# Reshaping an antibody against the ribonuclease P protein

An arginine in a loop of the target, the ribonuclease P protein component from a Rhodospirillaceae bacterium, meets both chains of this antibody Fv. All structures and binding effects here are computed, not measured in a laboratory.

Target: MPQTALISVLKKRSEFTAVSAVRKRFVTPGFIMQIAPRDPSLTPPIAYGLTTSKKMVSNLAVDRNRARRRLRALVQEYLPALGAPHTNYVFLARKEILSLPHATLRQDLEKAIQRLKL

Starting design: VH: EVQLVESGGGLVQPGGSLRLSCAASGFTFSDKEMNWVRQAPGKGLEWVGFIRSKDLGYTTEYSTSVKGRFTISRDNSKNTLYLQMNSLRAEDTAVYYCARFPSNDDDDFWGQGTLVTVSS VL: DIQMTQSPSSLSASVGDRVTITCRASSSIQGIHWYQQKPGKAPKLLIYDVFFLDSGVPSRFSGSGSGTDYTLTISSLQPEDFATYYCQQDFNIPDTFGQGTKLEIK

Structure prediction before any mutation:
């Protein structure tokens, strides 16, 4: 399964900081989506990163791990088809992701991608 | 425990200069964008400018009202933020706050403020 | 530059009242923050990114809005809510605050 051929994963702290510094974000109840330009020479043309924090999700690691799994599943399923080329995405989990229906999260992701442009 | 403590405020004549300091503790200072915000007596908040984190090369941005006259810098070895104010005008009279604005990882934190009075 | 205009500039209300403060951006933005400032004190975050109550903020505070129009609501006003309230946008540099709304308790 060549999932790495469709999207890549951001790894370095500096990559996350660079995305945040662009100041382009869309807020939903379950997550916040940030975007930044991705170097057009990079393949695949779309990359994402995920953040879970004690502040935004929970002091409990089990809750943060569950939030991360739900957010990853959402992003991996829909971002390859919906994401804009040459774009880095960062998704920040909110505690509400633990209880929101998947259909709601999907609708919010589709809205975020449609509404937030570079 | 996060702390931000401003100092260096005082009375200065128009055209004069003053440097404010903000001592930071309780967080990794070089990793954070730091802001100056001012408030003239009886007035609202006005953003003065910021200095970016280490990952973004410590670059600065300023409001149009102070650009060219004020300079923000930081000394990460001393965990200290600075505001150099030159060519001061009466309208620069305000309480000056240093602040770390809210982010995904951090709550906001503001110092107590330091008063700058520009008067003949 | 994005101008943030709050209304009303001031209001008086009674304990128990529902209070609404609005903030309008001069062009569309993706969200705002709300701060409370009591006399002689630094501002303190109430609501971040439109909806999200800061830690320790009572549930009588809520936020809503999108685009150019945003609202802070206090559902049942308490005596400790006497303060000045500011909205802030940090999407466009320079960062900008609304001019403030002074809330007085009758």
């Amino acid at each position: 399964m060549p999932q790495t051929a469709l999207i890549s994963v951001l790894k370095k702290r500096s990559e996350f900081t660079a995305v945040s510094a662009v100041r382009k974000r869309f807020v939903t109840p379950g997550f916040i989506m940030q975007i930044a330009p991705r170097d057009p020479s990079l393949t695949p043309p779309i990359a994402y990163g995920l953040t879970t924090s004690k502040k935004m999700v929970s002091n409990l690691a089990v809750d943060r791990n569950r939030a991360r799994r739900r957010l990853r599943a959402l992003v991996q399923e829909y971002l390859p088809a919906l994401g804009a080329p040459h774009t880095n995405y960062v998704f920040l989990a909110r505690k509400e992701i633990l209880s929101l229906p998947h259909a709601t999260l999907r609708q919010d992701l589709e809205k975020a991608i449609q509404r937030l442009k570079l | 425990e996060v702390q931000l403590v401003e100092s260096g405020g005082g009375l200065v004549q128009p055209g004069g200069s003053l440097r404010l300091s903000c001592a930071a503790s309780g967080f990794t200072f070089s990793d954070k964008e730091m802001n100056w915000v001012r408030q003239a007596p009886g007035k609202g908040l006005e953003w003065v400018g910021f200095i970016r984190s280490k990952d973004l090369g410590y670059t600065t941005e300023y409001s149009t009202s102070v650009k060219g006259r004020f300079t923000i810098s930081r000394d990460n070895s001393k965990n200290t933020l600075y505001l150099q104010m030159n060519s001061l005008r009466a309208e620069d009279t305000a309480v000056y706050y240093c602040a770390r604005f809210p982010s995904n990882d951090d709550d906001d934190f503001w110092g107590q403020g330091t008063l700058v009075t520009v008067s003949s | 530059d994005i101008q943030m205009t709050q209304s009303p500039s001031s209001l008086s209300a009674s304990v128990g009242d529902r209070v609404t403060i609005t903030c309008r951006a001069s062009s569309s933005i993706q969200g705002i923050h709300w701060y409370q400032q009591k006399p002689g004190k630094a501002p303190k975050l109430l609501i971040y990114d439109v909806f999200f109550l800061d830690s320790g903020v009572p549930s009588r505070f809520s936020g809503s809005g999108s685009g150019t129009d945003y609202t802070l609501t206090i559902s049942s006003l308490q005596p400790e809510d006497f303060a000045t309230y500011y909205c802030q946008q940090d999407f466009n540099i320079p960062d900008t605050f609304g001019q403030g709304t002074k809330l007085e308790i009758k």

That arginine is Arg23. Antibody residues are marked heavy or light, and all others are the target's. Numbering is sequential along each chain.

## Heavy p.Phe50Gly/p.Asn104Pro

Heavy Phe50 rests against Arg23, while heavy Asn104 touches Met56 and Leu92 and makes a backbone hydrogen bond to Ser53. What happens with glycine and proline in their places?

Result: Predicted binding decreases sharply, and no reliable pose emerges. Lost packing or a constrained backbone could be responsible, but the substitutions are not tested separately.

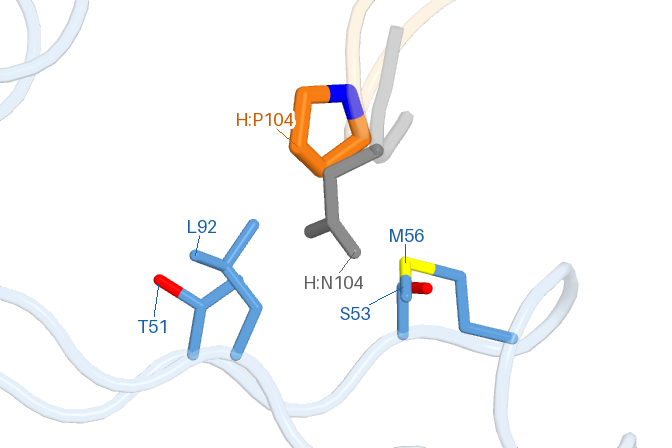
Heavy p.Asn104Pro, with the old side chain gray, the new one orange, and target Thr51, Ser53, Met56 and Leu92 blue. Here and below, any dashes link polar atoms that lie close in one sampled model; the text goes by what most predictions agree on, which may be fewer bonds.

## Heavy p.Leu56Lys

Heavy Leu56, in CDR-H2, lies against Thr17 and Ala21 on a target helix. Does lysine make the antibody a stronger partner?

Result: No, a far weaker one is predicted. The mutant cannot be placed with confidence, but this small, uncharged patch probably suits leucine better than a positive charge.

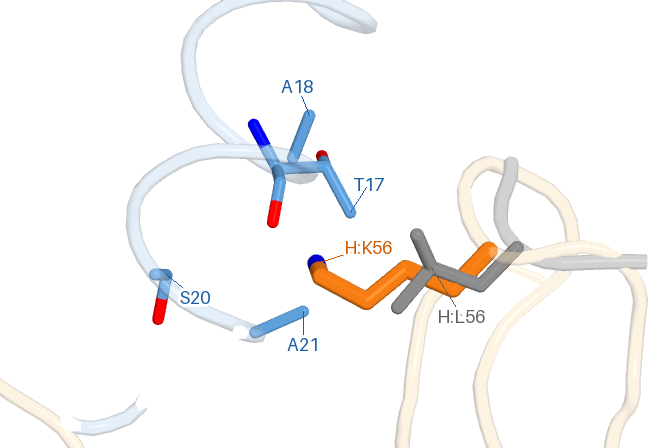
Heavy p.Leu56Lys laid onto the earlier pose, beside Thr17, Ala18, Ser20 and Ala21.

## Light p.Gly31Thr

Light Gly31, in CDR-L1, has no lasting target contact. Is threonine a good or bad idea for binding?

Result: A good idea, as predicted affinity rises. Threonine settles against Arg25, probably filling space that glycine leaves empty. The substitution is carried forward.

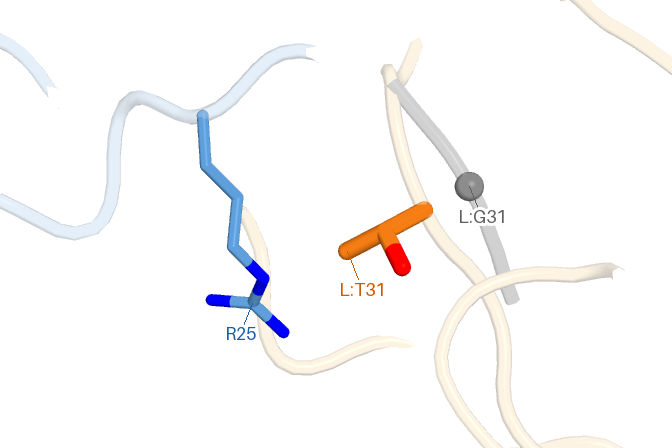
Light p.Gly31Thr beside Arg25.

## Light p.Asp95Ala

Light Asp95, in CDR-L3, forms a salt bridge with Arg23. Does alanine weaken or strengthen binding?

Result: It weakens modelled binding. The bridge disappears, as does the backbone hydrogen bond from light Asp90 to Arg23, suggesting that the acid helps hold this arginine in place.

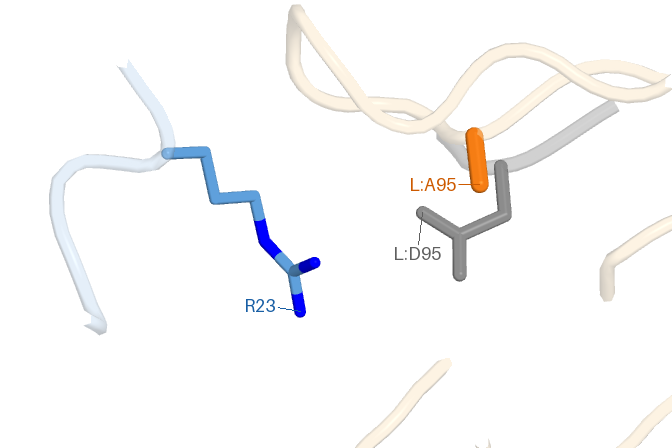
Light p.Asp95Ala beside Arg23.

## Heavy p.Asn104Tyr

In the best design so far, heavy Asn104 of CDR-H3 touches Leu92 and makes its backbone bond to Ser53. Would tyrosine hurt the antibody's grip?

Result: No, it is predicted to improve it, and tyrosine is kept. It preserves those contacts, meets Ile32 and Met56, and hydrogen-bonds to Arg25, although light Tyr48 loses Met56 and light Phe91 loses Lys24. The ring likely fills this hydrophobic patch better.

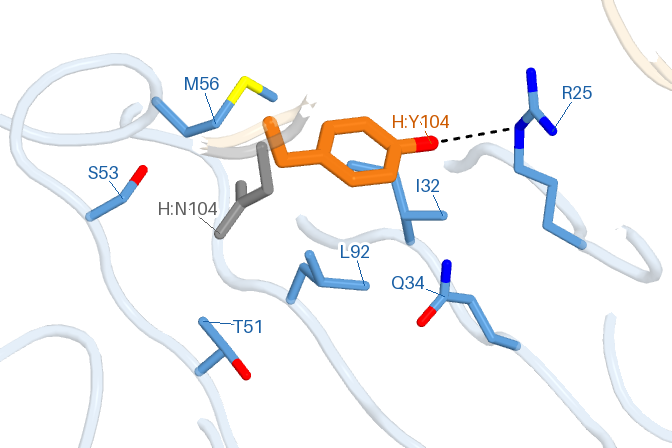
Heavy p.Asn104Tyr among Arg25, Ile32, Ser53, Met56 and Leu92.

## Light p.Gln30Glu/p.Phe52Val

Light Gln30 only grazes Arg25, Phe26 and Leu116, while light Phe52 leans on Met56. With glutamate and valine, is this a stronger binder, a weaker one, or unchanged?

Result: A stronger binder by prediction, and both substitutions stay. Glutamate contacts Phe26 and forms a salt bridge with Arg115, while valine meets Arg94. Heavy Tyr104 trades Ile32 and its hydrogen bonds to Arg25 and Ser53 for packing along Thr51, Thr52 and Ser53. The charge pair plausibly helps, but neither substitution can be credited alone.

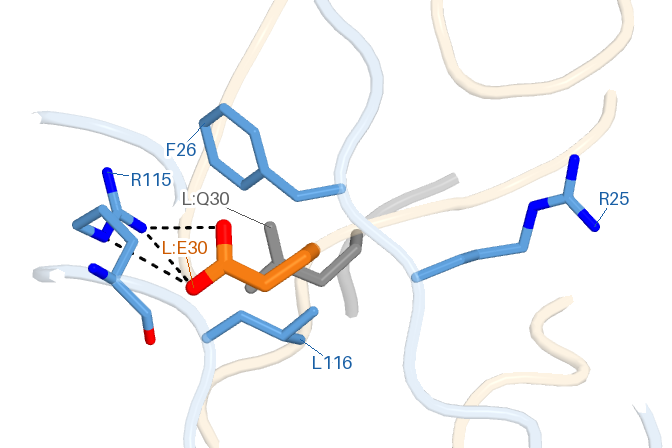
Light p.Gln30Glu with Arg25, Phe26, Arg115 and Leu116.

## Light p.Asp54Glu

Light Asp54, in CDR-L2, makes no regular contact with the target. What happens to binding if it becomes glutamate?

Result: Computed binding stays about the same, so aspartate remains. The longer acid reaches Lys55, but a salt bridge between flexible side chains may barely repay the cost of ordering them.

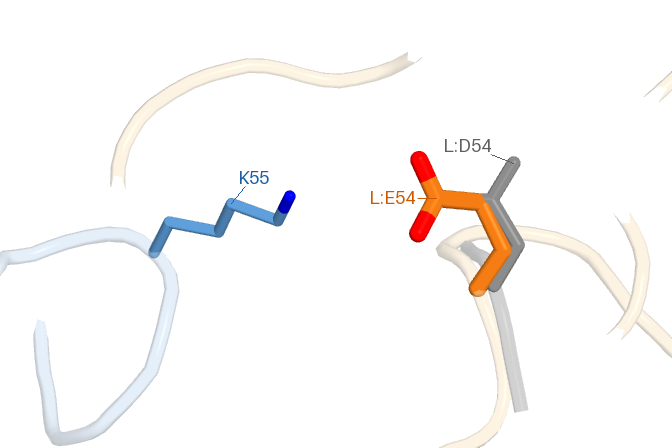
Light p.Asp54Glu beside Lys55.

## Heavy p.Lys32Tyr

Heavy Lys32, in CDR-H1, has no stable partner on the target. Is tyrosine a good or bad idea?

Result: A bad idea, as predicted binding drops. Tyrosine finds no partner either, while heavy Tyr104 shifts from Thr51, Thr52 and Ser53 toward Arg25 and Ile32. The contacts do not clearly explain the loss.

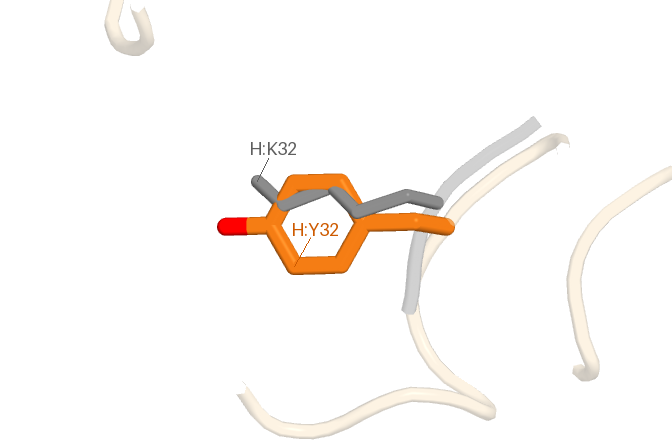
Heavy p.Lys32Tyr, with no target residue near enough to draw.

## Heavy p.Phe101Pro / light p.Asp54Glu

Neither heavy Phe101, in CDR-H3, nor light Asp54 consistently touches the target. Do proline and glutamate weaken or strengthen binding?

Result: Neither; modelled binding is steady, and the pair is left behind. Glutamate again pairs with Lys55, and proline makes no lasting contact. Heavy Tyr104 shifts much as in the previous mutant, so that movement alone seems not to set the outcome.

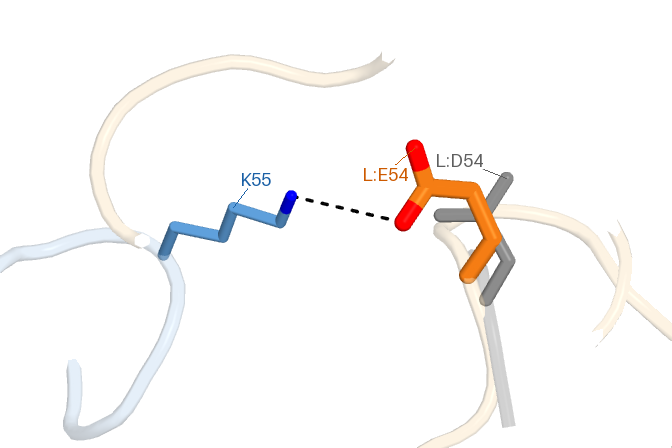
Light p.Asp54Glu in the double mutant, beside Lys55.

## Heavy p.Tyr104Leu / light p.Ile29Leu

Heavy Tyr104 nestles among Thr51, Thr52, Ser53, Met56, Leu92 and Ala93, hydrogen-bonding to the Ala93 backbone. Light Ile29 just brushes Arg115. Would leucine at both positions hurt the grip?

Result: Yes, it is expected to weaken binding. Heavy Leu104 keeps only Thr51, Ser53 and Leu92, light Leu29 loses touch with the target, and light Asp49 stops packing against Arg25. Losing tyrosine's ring and hydroxyl is a plausible cause, though either substitution may contribute.

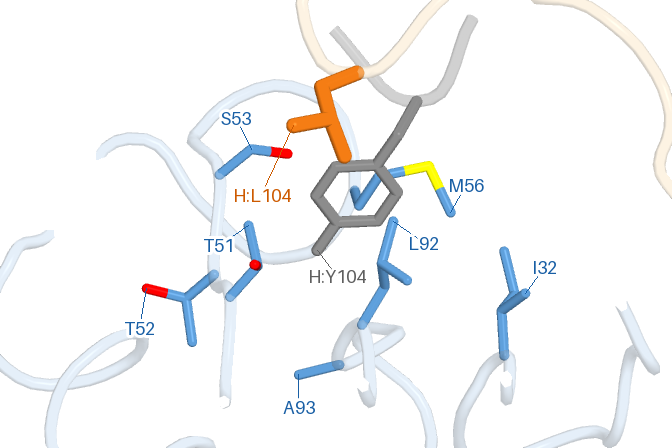
Heavy p.Tyr104Leu among Ile32, Thr51, Thr52, Ser53, Met56, Leu92 and Ala93.

## Heavy p.Asp105Asn / light p.Asp95Tyr

Heavy Asp105 skims Ser53 and Lys55, and light Asp95 pairs with Arg23. Do asparagine and tyrosine give a stronger binder, a weaker one, or no change?

Result: A much weaker binder is predicted. Asparagine skims the same residues, while tyrosine lies against Arg23 and hydrogen-bonds to it. As with alanine, losing the salt bridge probably hurts, but both substitutions remove negative charge near a basic surface.

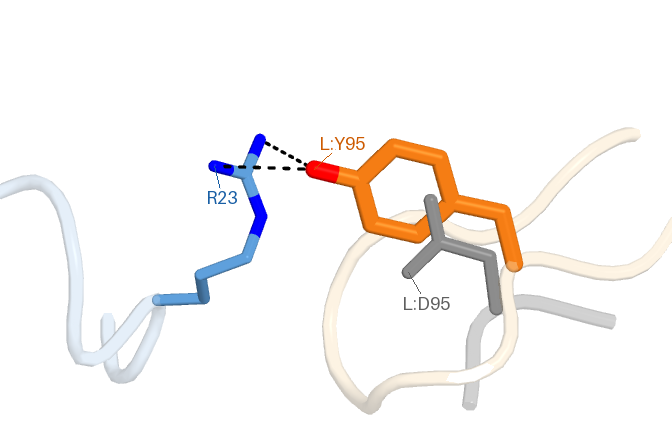
Light p.Asp95Tyr beside Arg23.

## Light p.Phe51Leu

Light Phe51, in CDR-L2, covers Val27, Thr28 and Pro29. Does leucine give the target a stronger partner?

Result: No, a roughly equivalent one by prediction, so phenylalanine stays. Leucine holds only Val27, suggesting that the ring's extra reach adds little.

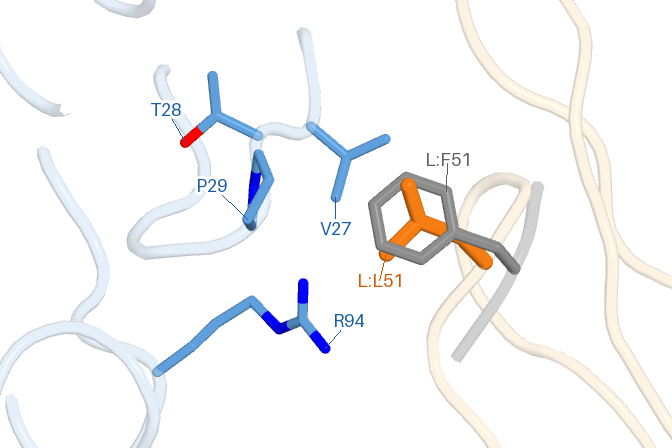
Light p.Phe51Leu with Val27, Thr28, Pro29 and Arg94.

## Heavy p.Phe50Tyr/p.Asp106Glu

Heavy Phe50 flanks Arg23, and heavy Asp106 makes a backbone hydrogen bond to Lys55. Are tyrosine and glutamate a good or bad idea?

Result: Neither, really. Computed binding holds steady, and the pair is not adopted. Tyrosine still flanks Arg23, glutamate only grazes Lys55, and heavy Asp105 comes to rest on Ser53. Conserving the ring and the charge may explain the tolerance.

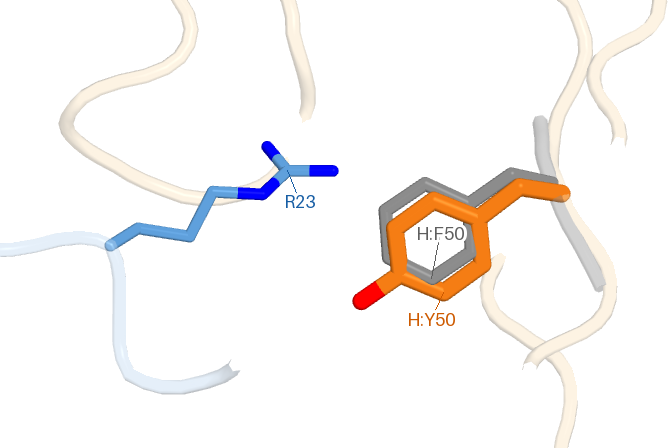
Heavy p.Phe50Tyr beside Arg23.

## Heavy p.Asp31Gln

Heavy Asp31, in CDR-H1, forms a salt bridge with Arg13. Does glutamine weaken or strengthen binding?

Result: Neither; predicted binding hardly moves, and aspartate is retained. Glutamine still touches Arg13, whose remaining bridge to heavy Asp55 may be enough.

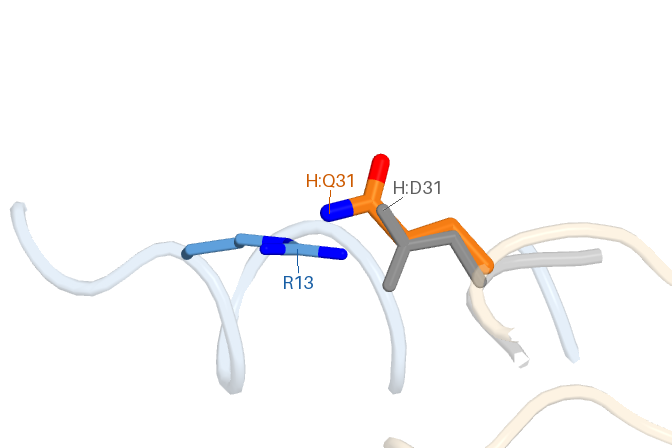
Heavy p.Asp31Gln beside Arg13.

## Light p.Asn92Thr

Light Asn92, in CDR-L3, hydrogen-bonds to Lys24. Would threonine hurt the grip?

Result: No, binding is expected to hold steady, and asparagine stays. Threonine has no lasting contact, so the bond probably contributes little, perhaps because water can replace it.

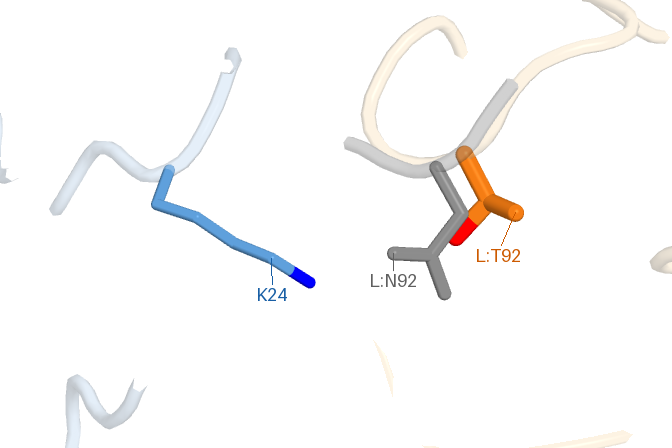
Light p.Asn92Thr beside Lys24.

## Heavy p.Asp55Phe / light p.Glu30Gln

Heavy Asp55 pairs with Arg13 and hydrogen-bonds to Thr17, while light Glu30 touches Phe26 and pairs with Arg115. With phenylalanine and glutamine, is the binder stronger, weaker or unchanged?

Result: Far weaker by prediction, and the pose shifts. Phenylalanine lies on Ser14, Thr17 and Ala18, and glutamine keeps only Phe26. Their salt bridges are gone, as is that of heavy Asp31 with Arg13. Lost charge pairing is the likely cause, though each substitution's share is unknown.

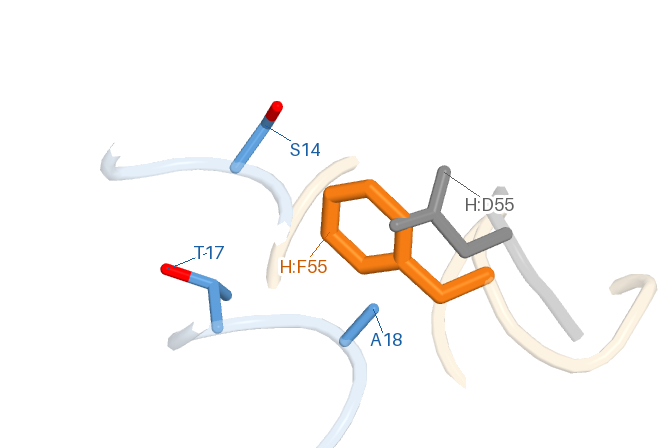
Heavy p.Asp55Phe with Ser14, Thr17 and Ala18, the old binder laid onto the new pose.

## What does this target want from a binder?

The best design overall carries heavy p.Asn104Tyr and light p.Gln30Glu/p.Gly31Thr/p.Phe52Val. It is predicted to bind far better than the start, with a confidently modelled interface.

Final design: VH: EVQLVESGGGLVQPGGSLRLSCAASGFTFSDKEMNWVRQAPGKGLEWVGFIRSKDLGYTTEYSTSVKGRFTISRDNSKNTLYLQMNSLRAEDTAVYYCARFPSYDDDDFWGQGTLVTVSS VL: DIQMTQSPSSLSASVGDRVTITCRASSSIETIHWYQQKPGKAPKLLIYDVFVLDSGVPSRFSGSGSGTDYTLTISSLQPEDFATYYCQQDFNIPDTFGQGTKLEIK

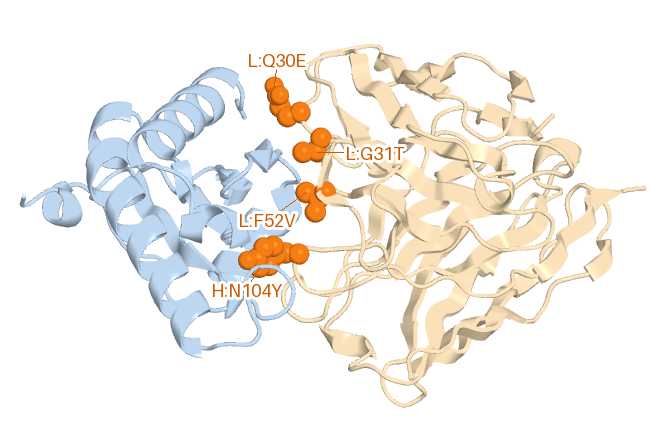
The final complex, with the target pale blue, the binder pale orange and the substituted side chains as orange spheres.

The predictions favor acids facing this basic surface: light Asp95 at Arg23, heavy Asp55 at Arg13 and light Glu30 at Arg115, though only the first is tested alone. Heavy Glu33, light Asp49 and heavy Asp107 add untested bridges to Arg23, Arg25 and Lys55, respectively.

They also favor close packing between the charges: tyrosine at heavy 104 against Met56 and Leu92, leucine at heavy 56 on the helix, threonine at light 31 against Arg25, and probably an aromatic ring at heavy 50 beside Arg23. Light Val52 is supported only together with light Glu30. Heavy 31 and light 51, 54 and 92 tolerate the modest changes tried.

The predictions argue against removing the main acids, placing lysine at heavy 56, combining glycine at heavy 50 with proline at heavy 104, or assuming that a residue without target contacts, such as heavy Lys32, is free to change.